Engineer: The target is an ArpU family transcriptional regulator: MDYGMDIDTEKTARIVERFLTHDLERYLRYAGKHRLDLASPKADITGISGSNGNAQEIKLLRNLEAQAVVKAVDLTLLNCSNSSRTPVQTILVELYVKEKSNWAVAQMVGYSSSRFREIKRYALCEFADRFDHWQVVAKVGKFIDLHCYK

The starting minibinder is: GREEKAAKWARILALYDELKADPEVQRLREEGTEPAKVATLRLVAERARRYGLSMRDAFIVFQALYADLPEEELRRYGRIFRRIWEAAQR

Predicted starting complex, target first:
Amino acid sequence: MDYGMDIDTEKTARIVERFLTHDLERYLRYAGKHRLDLASPKADITGISGSNGNAQEIKLLRNLEAQAVVKAVDLTLLNCSNSSRTPVQTILVELYVKEKSNWAVAQMVGYSSSRFREIKRYALCEFADRFDHWQVVAKVGKFIDLHCYK
Amino acid sequence: GREEKAAKWARILALYDELKADPEVQRLREEGTEPAKVATLRLVAERARRYGLSMRDAFIVFQALYADLPEEELRRYGRIFRRIWEAAQR
Repeated sequence: MDYGMDIDTEKTARIVERFLTHDLERYLRYAGKHRLDLASPKADITGISGSNGNAQEIKLLRNLEAQAVVKAVDLTLLNCSNSSRTPVQTILVELYVKEKSNWAVAQMVGYSSSRFREIKRYALCEFADRFDHWQVVAKVGKFIDLHCYK
Repeated sequence: GREEKAAKWARILALYDELKADPEVQRLREEGTEPAKVATLRLVAERARRYGLSMRDAFIVFQALYADLPEEELRRYGRIFRRIWEAAQR
């Protein structure tokens, strides 16, 4: 948040990018979701195979926690701004859901590579800002803080 | 450590659940005007102190109650919240 807290925007953007490209893979796997399911207006289908026992109960709880995290990511992407000047949602979905290159997405949104780098940083920081409260709404069990402070 | 962060998160979730169910907060959210959002900020500030939350953590609760705000509006309400929070220290 930018209300009296000094955010290191470059480091925050790197943390968010690592989260979306690396850490999220494990959450998606445990949640029974594919990356392409994110920010998609479709039915939520959970492929949980119920089973019993302590080890299987631990797996179920792990998977339910991952489902909450994936839901928070989904809500964050769906609710990022998407104006023609600041197409944050488009940038994030094209880069991290559809896994297109920076160059391809820069061309799609009509920015030079240097301008795109700036707006990409802005987009990643907006994700971090909004992800805080979507974790509340999705009832994530352990808070994931993507901000870096100066 | 880990237990302190988990306890803080549980308090944020508890405050959110309390305020989401509060009829006055529901009325203010349905109204949706700027004065209603400022009134919600005041309620968040007052109630968050009972939970021992920091200003930052309390503001997460407001964000969750108004999750669809544009980014610039979110920043503006954050600045308003800071003034409300600091005034309540007196």

How does it sit?

Analyst: Every structure and outcome here is a computed prediction, with no lab measurement behind it. On binder helix 1, W9, L13 and Y16 gather around target V136, and D17 pairs with target K139. Helix 4 lies against target Y3, D132 and H133, with binder R56 forming salt bridges to target D132 and D145. The following loop meets target R130 and W134, and helix 5 reaches target E126 and G4.

Engineer: What does D68→K do in the binder's loop?

Analyst: D68 has no stable contact with the target. The mutant outperforms the start in silico and becomes the incumbent, the design to build on and beat. K68 rests on target W134, probably because lysine offers the ring more hydrocarbon than aspartate does.

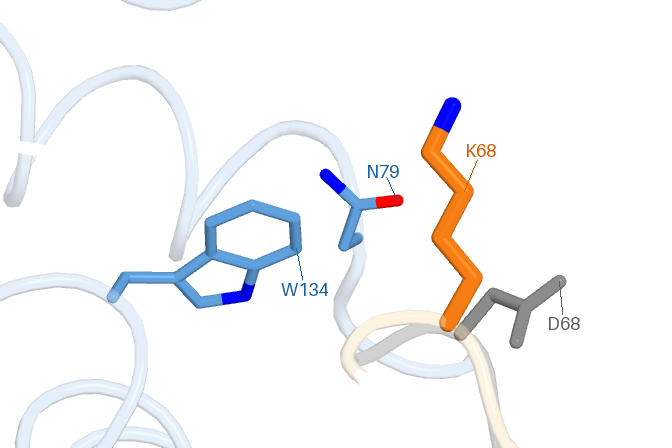
D68→K beside target N79 and W134, with the old side chain gray, the new one orange and target residues blue. Here and below, any dashes link polar atoms that lie close in one sampled model; the text follows the consensus of the predictions, so the two can differ.

Engineer: And A67→L/E71→D?

Analyst: A67 touches target W134 and hydrogen-bonds through its backbone to target H133. E71 pairs with target R130, near the acidic E126 and D129. Predicted binding is greatly reduced. L67 adds target V137 and D71 keeps the salt bridge, but binder positions 67 and 69 lose their backbone hydrogen bonds and K68 leaves target W134. Either mutation may unseat the loop.

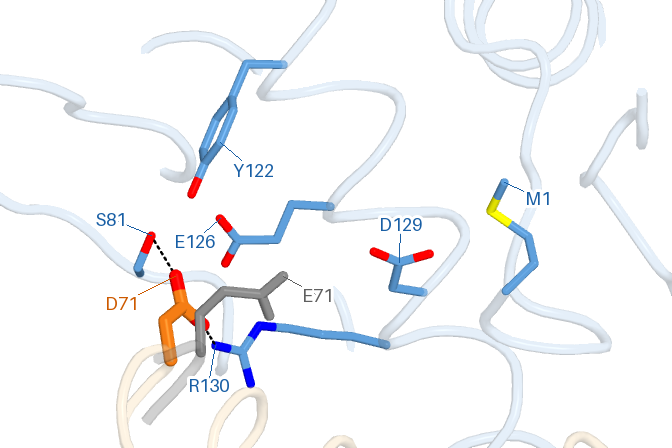
E71→D with target E126, D129 and R130.

Engineer: What about W9→Y/V25→F/L74→N?

Analyst: W9 lies against target Q135, V136, K142 and F143 and bonds to the V140 backbone. V25 has no steady contact, and L74 grazes target Y3 and H133. This mutant underperforms badly in silico. Y9 bonds to the target backbone but loses V136, while F25 and N74 hold no target contact. The smaller ring may contribute, though the mutations aren't separated.

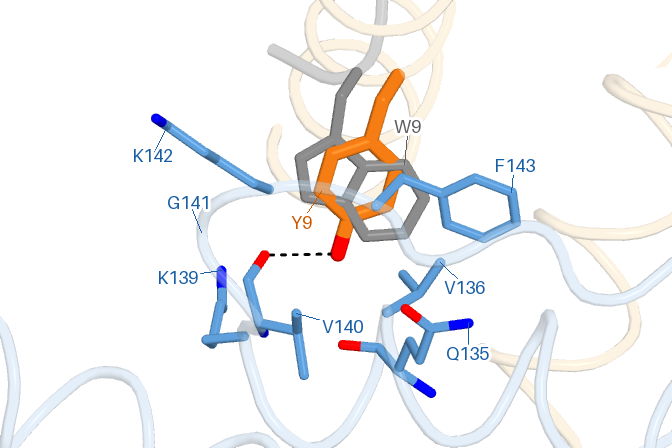
W9→Y among target Q135, V136, V140 and F143.

Engineer: How does Y16→I/E71→L/L74→Q fare?

Analyst: Y16 touches target V136, E71 pairs with target R130, and L74 is at the interface's edge. Predicted binding is sharply reduced. No reliable pose emerges, so there are no new contacts to explain why.

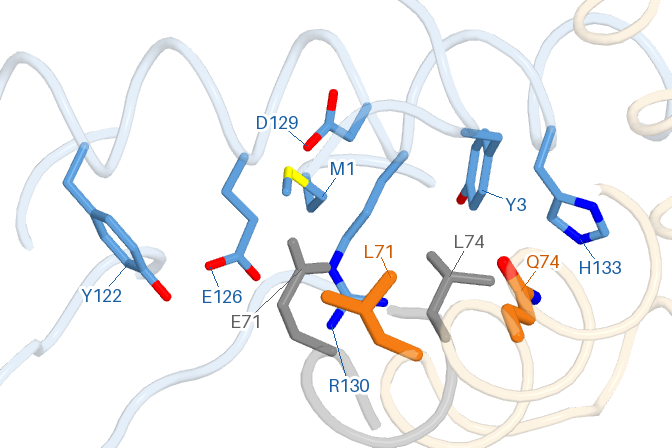
E71→L/L74→Q with target Y3, E126, R130 and H133.

Engineer: What happens with I60→T/R75→V?

Analyst: I60 sits against target D132, and R75 against target M1. The mutant underperforms by a wide margin in silico. T60 touches target D132 and H133, while V75 loses contact. Shrinking either side chain could loosen the fit, but the contacts hardly explain so large a drop.

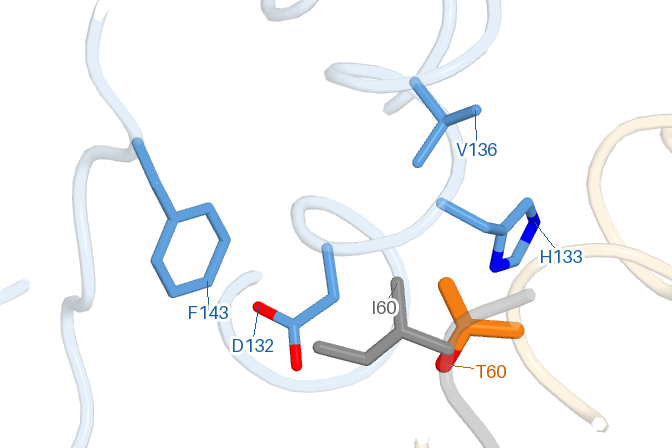
I60→T with target D132, H133, V136 and F143.

Engineer: And two tryptophans, R56→W/R82→W?

Analyst: R56 touches target M5, pairs with D132 and D145, and hydrogen-bonds to H147 and Y149. Binder R82 rests on target G4. Predicted binding is heavily reduced, and the binder's placement is uncertain. Losing R56's polar network is a plausible cause, though R82→W may share the blame.

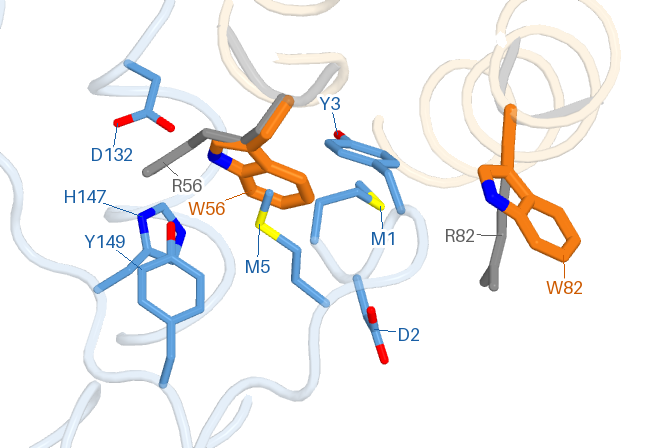
R56→W/R82→W laid onto the earlier design's pose, with target Y3, M5, D132, H147 and Y149.

Engineer: What about R56→K alone, within that same network?

Analyst: It underperforms in silico. K56 keeps target M5 but loses the salt bridges and hydrogen bonds. Positive charge alone seems insufficient: arginine's flat guanidinium group can engage several partners in a way that lysine's amine does not reproduce here.

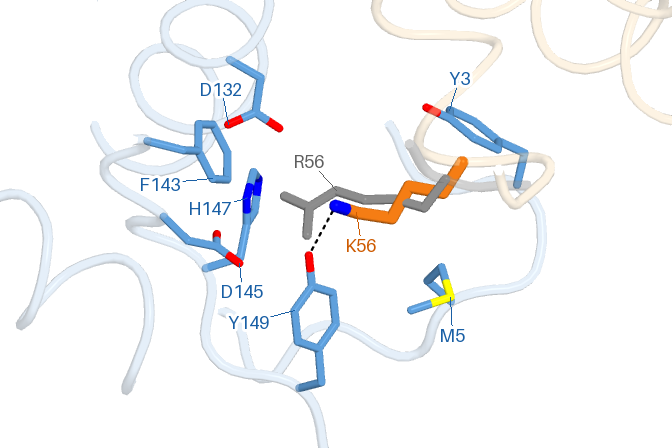
R56→K with target M5, D132, D145, H147 and Y149.

Engineer: How about K68→L/E71→Q?

Analyst: K68 lies on target W134, and E71 pairs with target R130 beside E126 and D129. Predicted binding is improved, making this the incumbent. L68 keeps the tryptophan contact, and Q71 packs against target E126 and R130, hydrogen-bonding to the latter. A neutral amide plausibly relieves repulsion from the nearby acids, although leucine may also contribute.

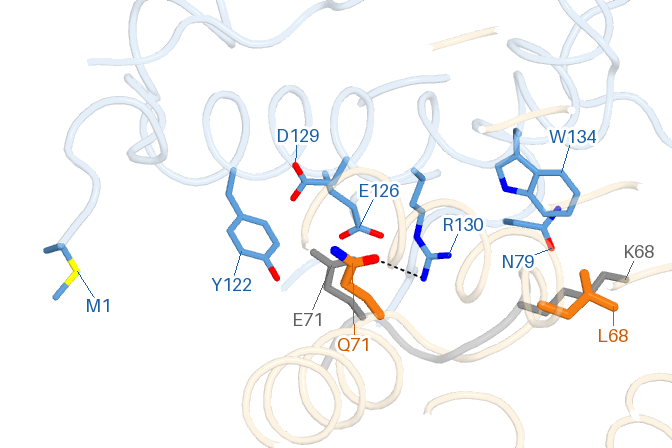
K68→L/E71→Q with target E126, D129, R130 and W134.

Engineer: What does Q63→K/A67→P/Q71→P do?

Analyst: Q63 touches target H133, A67 target W134, and Q71 target E126 and R130. In silico, the mutant underperforms severely. The pose shifts: K63 pairs with target D129 and D132, while binder R56 loses its bridge to D132. P67 bonds through its backbone to target R130, and P71 meets target Y122 and E126. The lysine may compete with R56, or the prolines may strain the backbone.

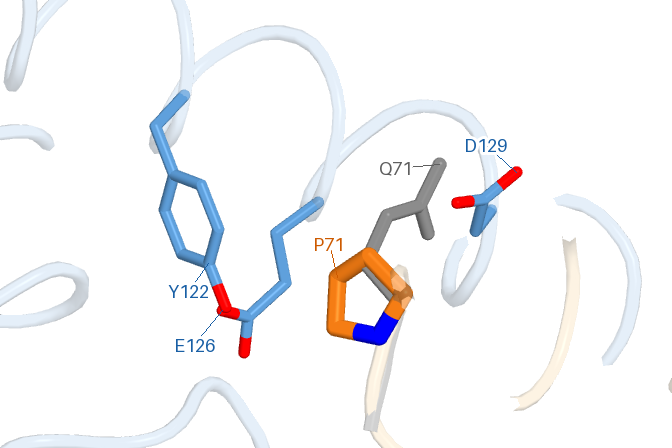
Q71→P with target Y122, E126 and D129, the old binder laid onto the new pose.

Engineer: And A67→P by itself, where alanine touches target W134?

Analyst: Predicted binding is greatly reduced. P67 retains that contact, Q63 gains a hydrogen bond to target H133, and Q71 stops packing against target R130. These small changes don't explain the drop. Proline's rigidity may suit this particular background poorly.

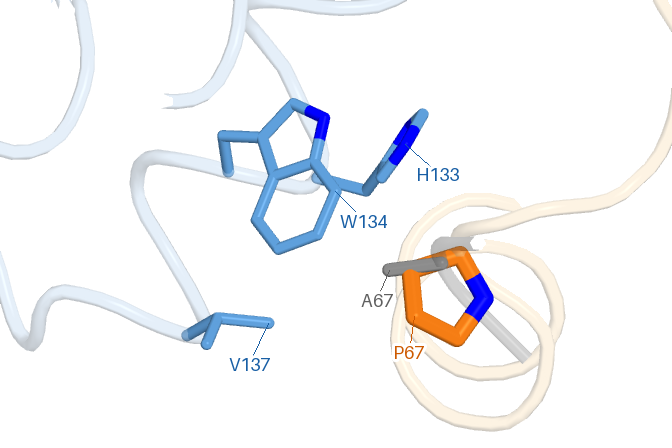
A67→P with target H133, W134 and V137.

Engineer: What about A67→P/L68→K/E72→R?

Analyst: A67 and L68 both touch target W134, while E72 has no lasting partner. This mutant also strongly underperforms in silico. P67 and K68 stay on the tryptophan, P67 adds a backbone bond to target H133, and R72 remains unengaged. The contacts offer no explanation, but proline is the suspect, given its effect alone.

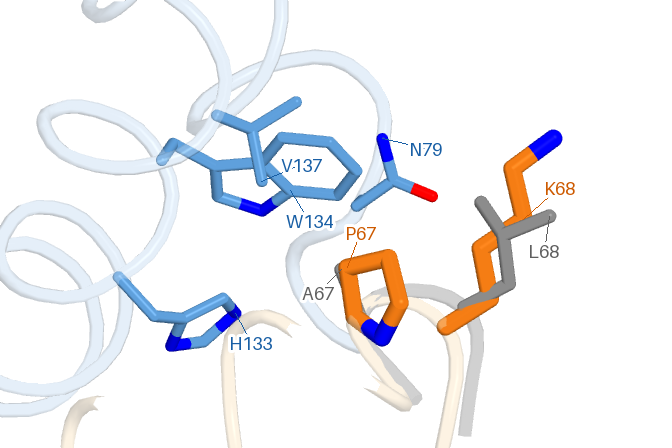
A67→P/L68→K with target N79, H133, W134 and V137.

Engineer: On helix 1, how does L13→Y fare?

Analyst: L13 rests against target V136. With tyrosine, predicted binding is much reduced. Y13 keeps that contact and bonds to the target V140 backbone, but binder W9 loses its own bond there, along with its contact with target Q135. The larger ring appears to crowd the tryptophan.

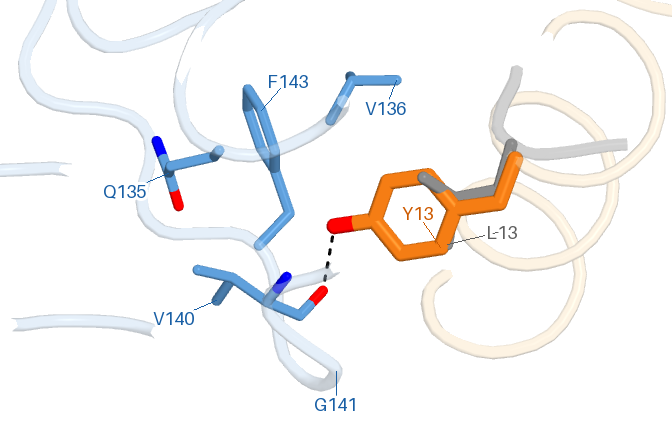
L13→Y with target Q135, V136 and V140.

Engineer: And L68→K/L74→S/G78→F?

Analyst: L68 lies on target W134, L74 only brushes target R130 and H133, and G78 has no steady contact. The mutant outperforms by a wide margin in silico and becomes the incumbent. K68 stays on the tryptophan, F78 covers target Y3 and G4, and S74 hydrogen-bonds to Y3. Binder Q71 and R56 also engage that tyrosine. Surrounding it with packing and polar partners probably drives the gain, though no single mutation can take the credit.

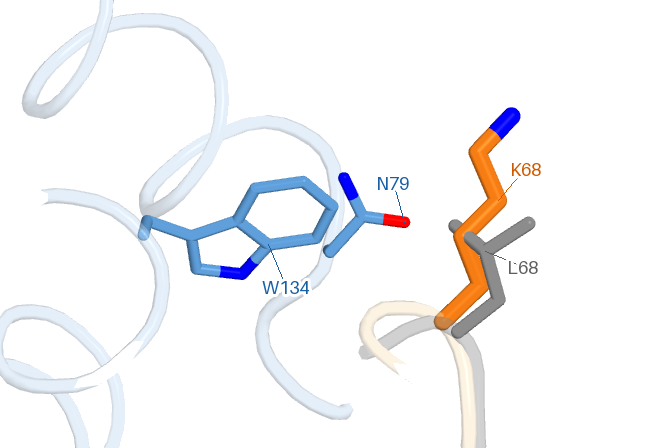
L68→K with target N79 and W134.

Engineer: What does W9→L do?

Analyst: W9 contacts target Q135, V136 and F143 and bonds to the V140 backbone. Predicted binding is reduced. L9 touches target G141, K142 and F143 instead. Leucine is hydrophobic, but it lacks the indole's breadth and hydrogen-bond donor, and both probably matter.

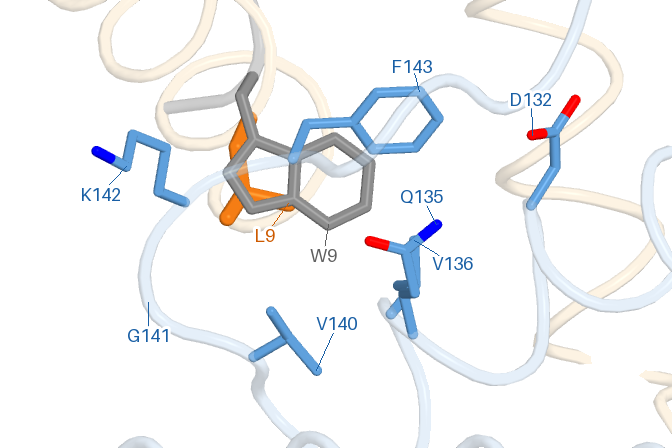
W9→L with target Q135, V136, V140 and F143.

Engineer: What about reverting two positions, Q71→E/F78→G?

Analyst: Q71 hydrogen-bonds to target Y3 and R130, and F78 covers target Y3 and G4. The reversion underperforms in silico. E71 regains the salt bridge to target R130 but again sits near the acids. G78 scarcely reaches target Y3, and binder S74 loses its bond to it. Both repulsion and lost packing could contribute.

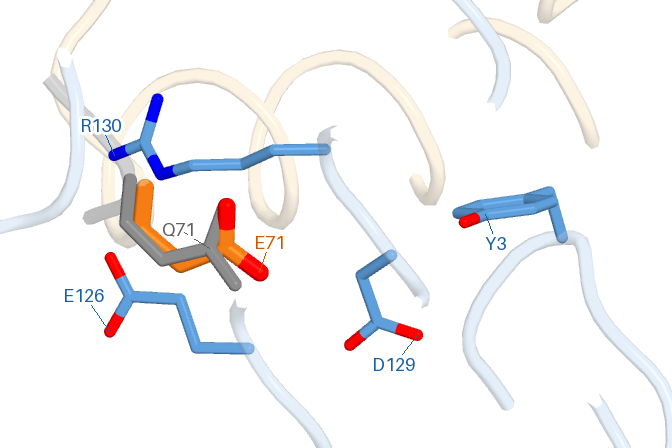
Q71→E with target Y3, E126, D129 and R130.

Engineer: How does Y51→R/A67→P/S74→H fare?

Analyst: Y51 has no stable target contact, A67 meets target H133 and W134, and S74 bonds to target Y3. Predicted binding is essentially unchanged, so the incumbent stays. R51 remains unengaged, and H74 leans on target Y3. P67 keeps alanine's contacts, adding target V137 and a backbone bond to target R130. Proline's cost seems to depend on its surroundings, or the other mutations offset it.

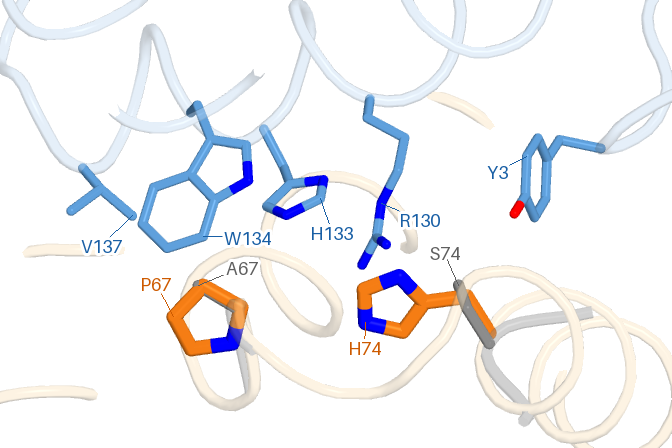
A67→P/S74→H with target Y3, R130, H133, W134 and V137.

Engineer: And W9→F/Q63→K/K68→N?

Analyst: W9 occupies the patch around target V136 and F143, Q63 touches target H133, and K68 target W134. This one underperforms in silico, and its pose shifts. F9 makes broad contact but lacks the bond to target V140, and N68 leaves the target tryptophan. K63 pairs with target D129 and D132 as binder R56 loses D132, again suggesting competition, though that mutation isn't isolated.

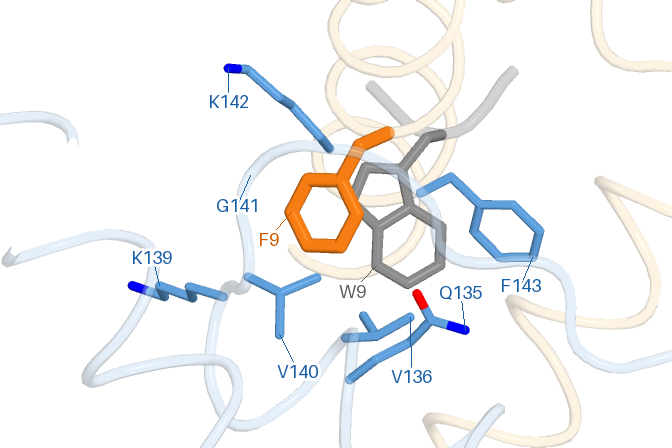
W9→F with target Q135, V136, V140 and F143.

Engineer: What happens with R56→N/R75→W?

Analyst: R56 pairs with target D132 and touches Y3 and M5, while binder R75 pairs with target D2 and touches Y3. Predicted binding is steeply reduced. N56 merely skims target Y3 and M5, and W75 target M1. Losing both salt bridges and the packing around target Y3 is the likely cause.

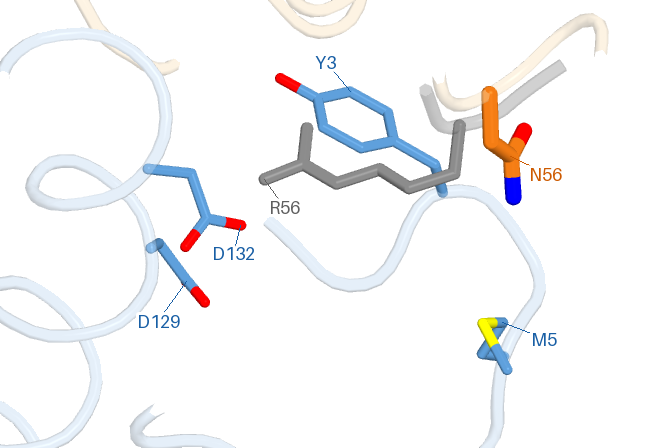
R56→N with target Y3, M5, D129 and D132.

Engineer: Which design comes out best overall?

Analyst: The one carrying D68→K/E71→Q/L74→S/G78→F. It far outperforms the start in silico, and its interface is predicted with confidence. Its sequence is: GREEKAAKWARILALYDELKADPEVQRLREEGTEPAKVATLRLVAERARRYGLSMRDAFIVFQALYAKLPQEESRRYFRIFRRIWEAAQR

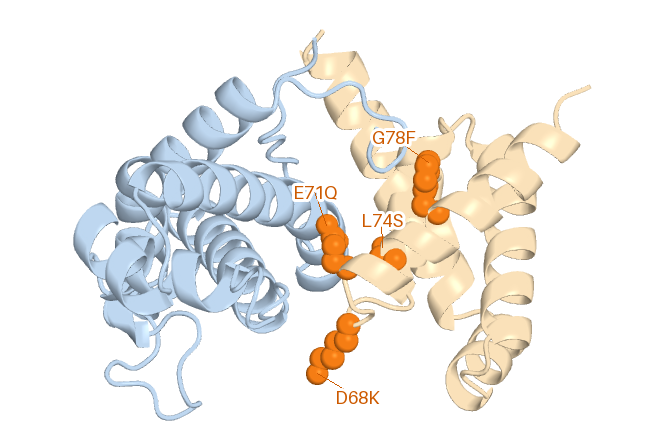
The final complex, with the target pale blue, the binder pale orange and side chains that differ from the start as orange spheres.

Engineer: So what does this target want from a binder?

Analyst: The predictions favor tryptophan at binder position 9, packing against target V136 and F143 and bonding to the V140 backbone, with binder L13 and Y16 alongside. They favor arginine at 56 for target D132, and a side chain at 68 with enough hydrocarbon to lie on target W134, such as lysine or leucine. On evidence from combined mutations, they also favor keeping I60 and R75, placing neutral glutamine at 71 beside the target's acids, and surrounding target Y3 with a polar residue at 74 and an aromatic ring at 78.

They disfavor replacing W9 or R56, even with similar residues, and crowding W9 with tyrosine at 13. Lysine at 63 is suspect, and proline at 67 is risky, tolerated in only one combination. In these predictions, a new contact is seldom worth displacing an established one.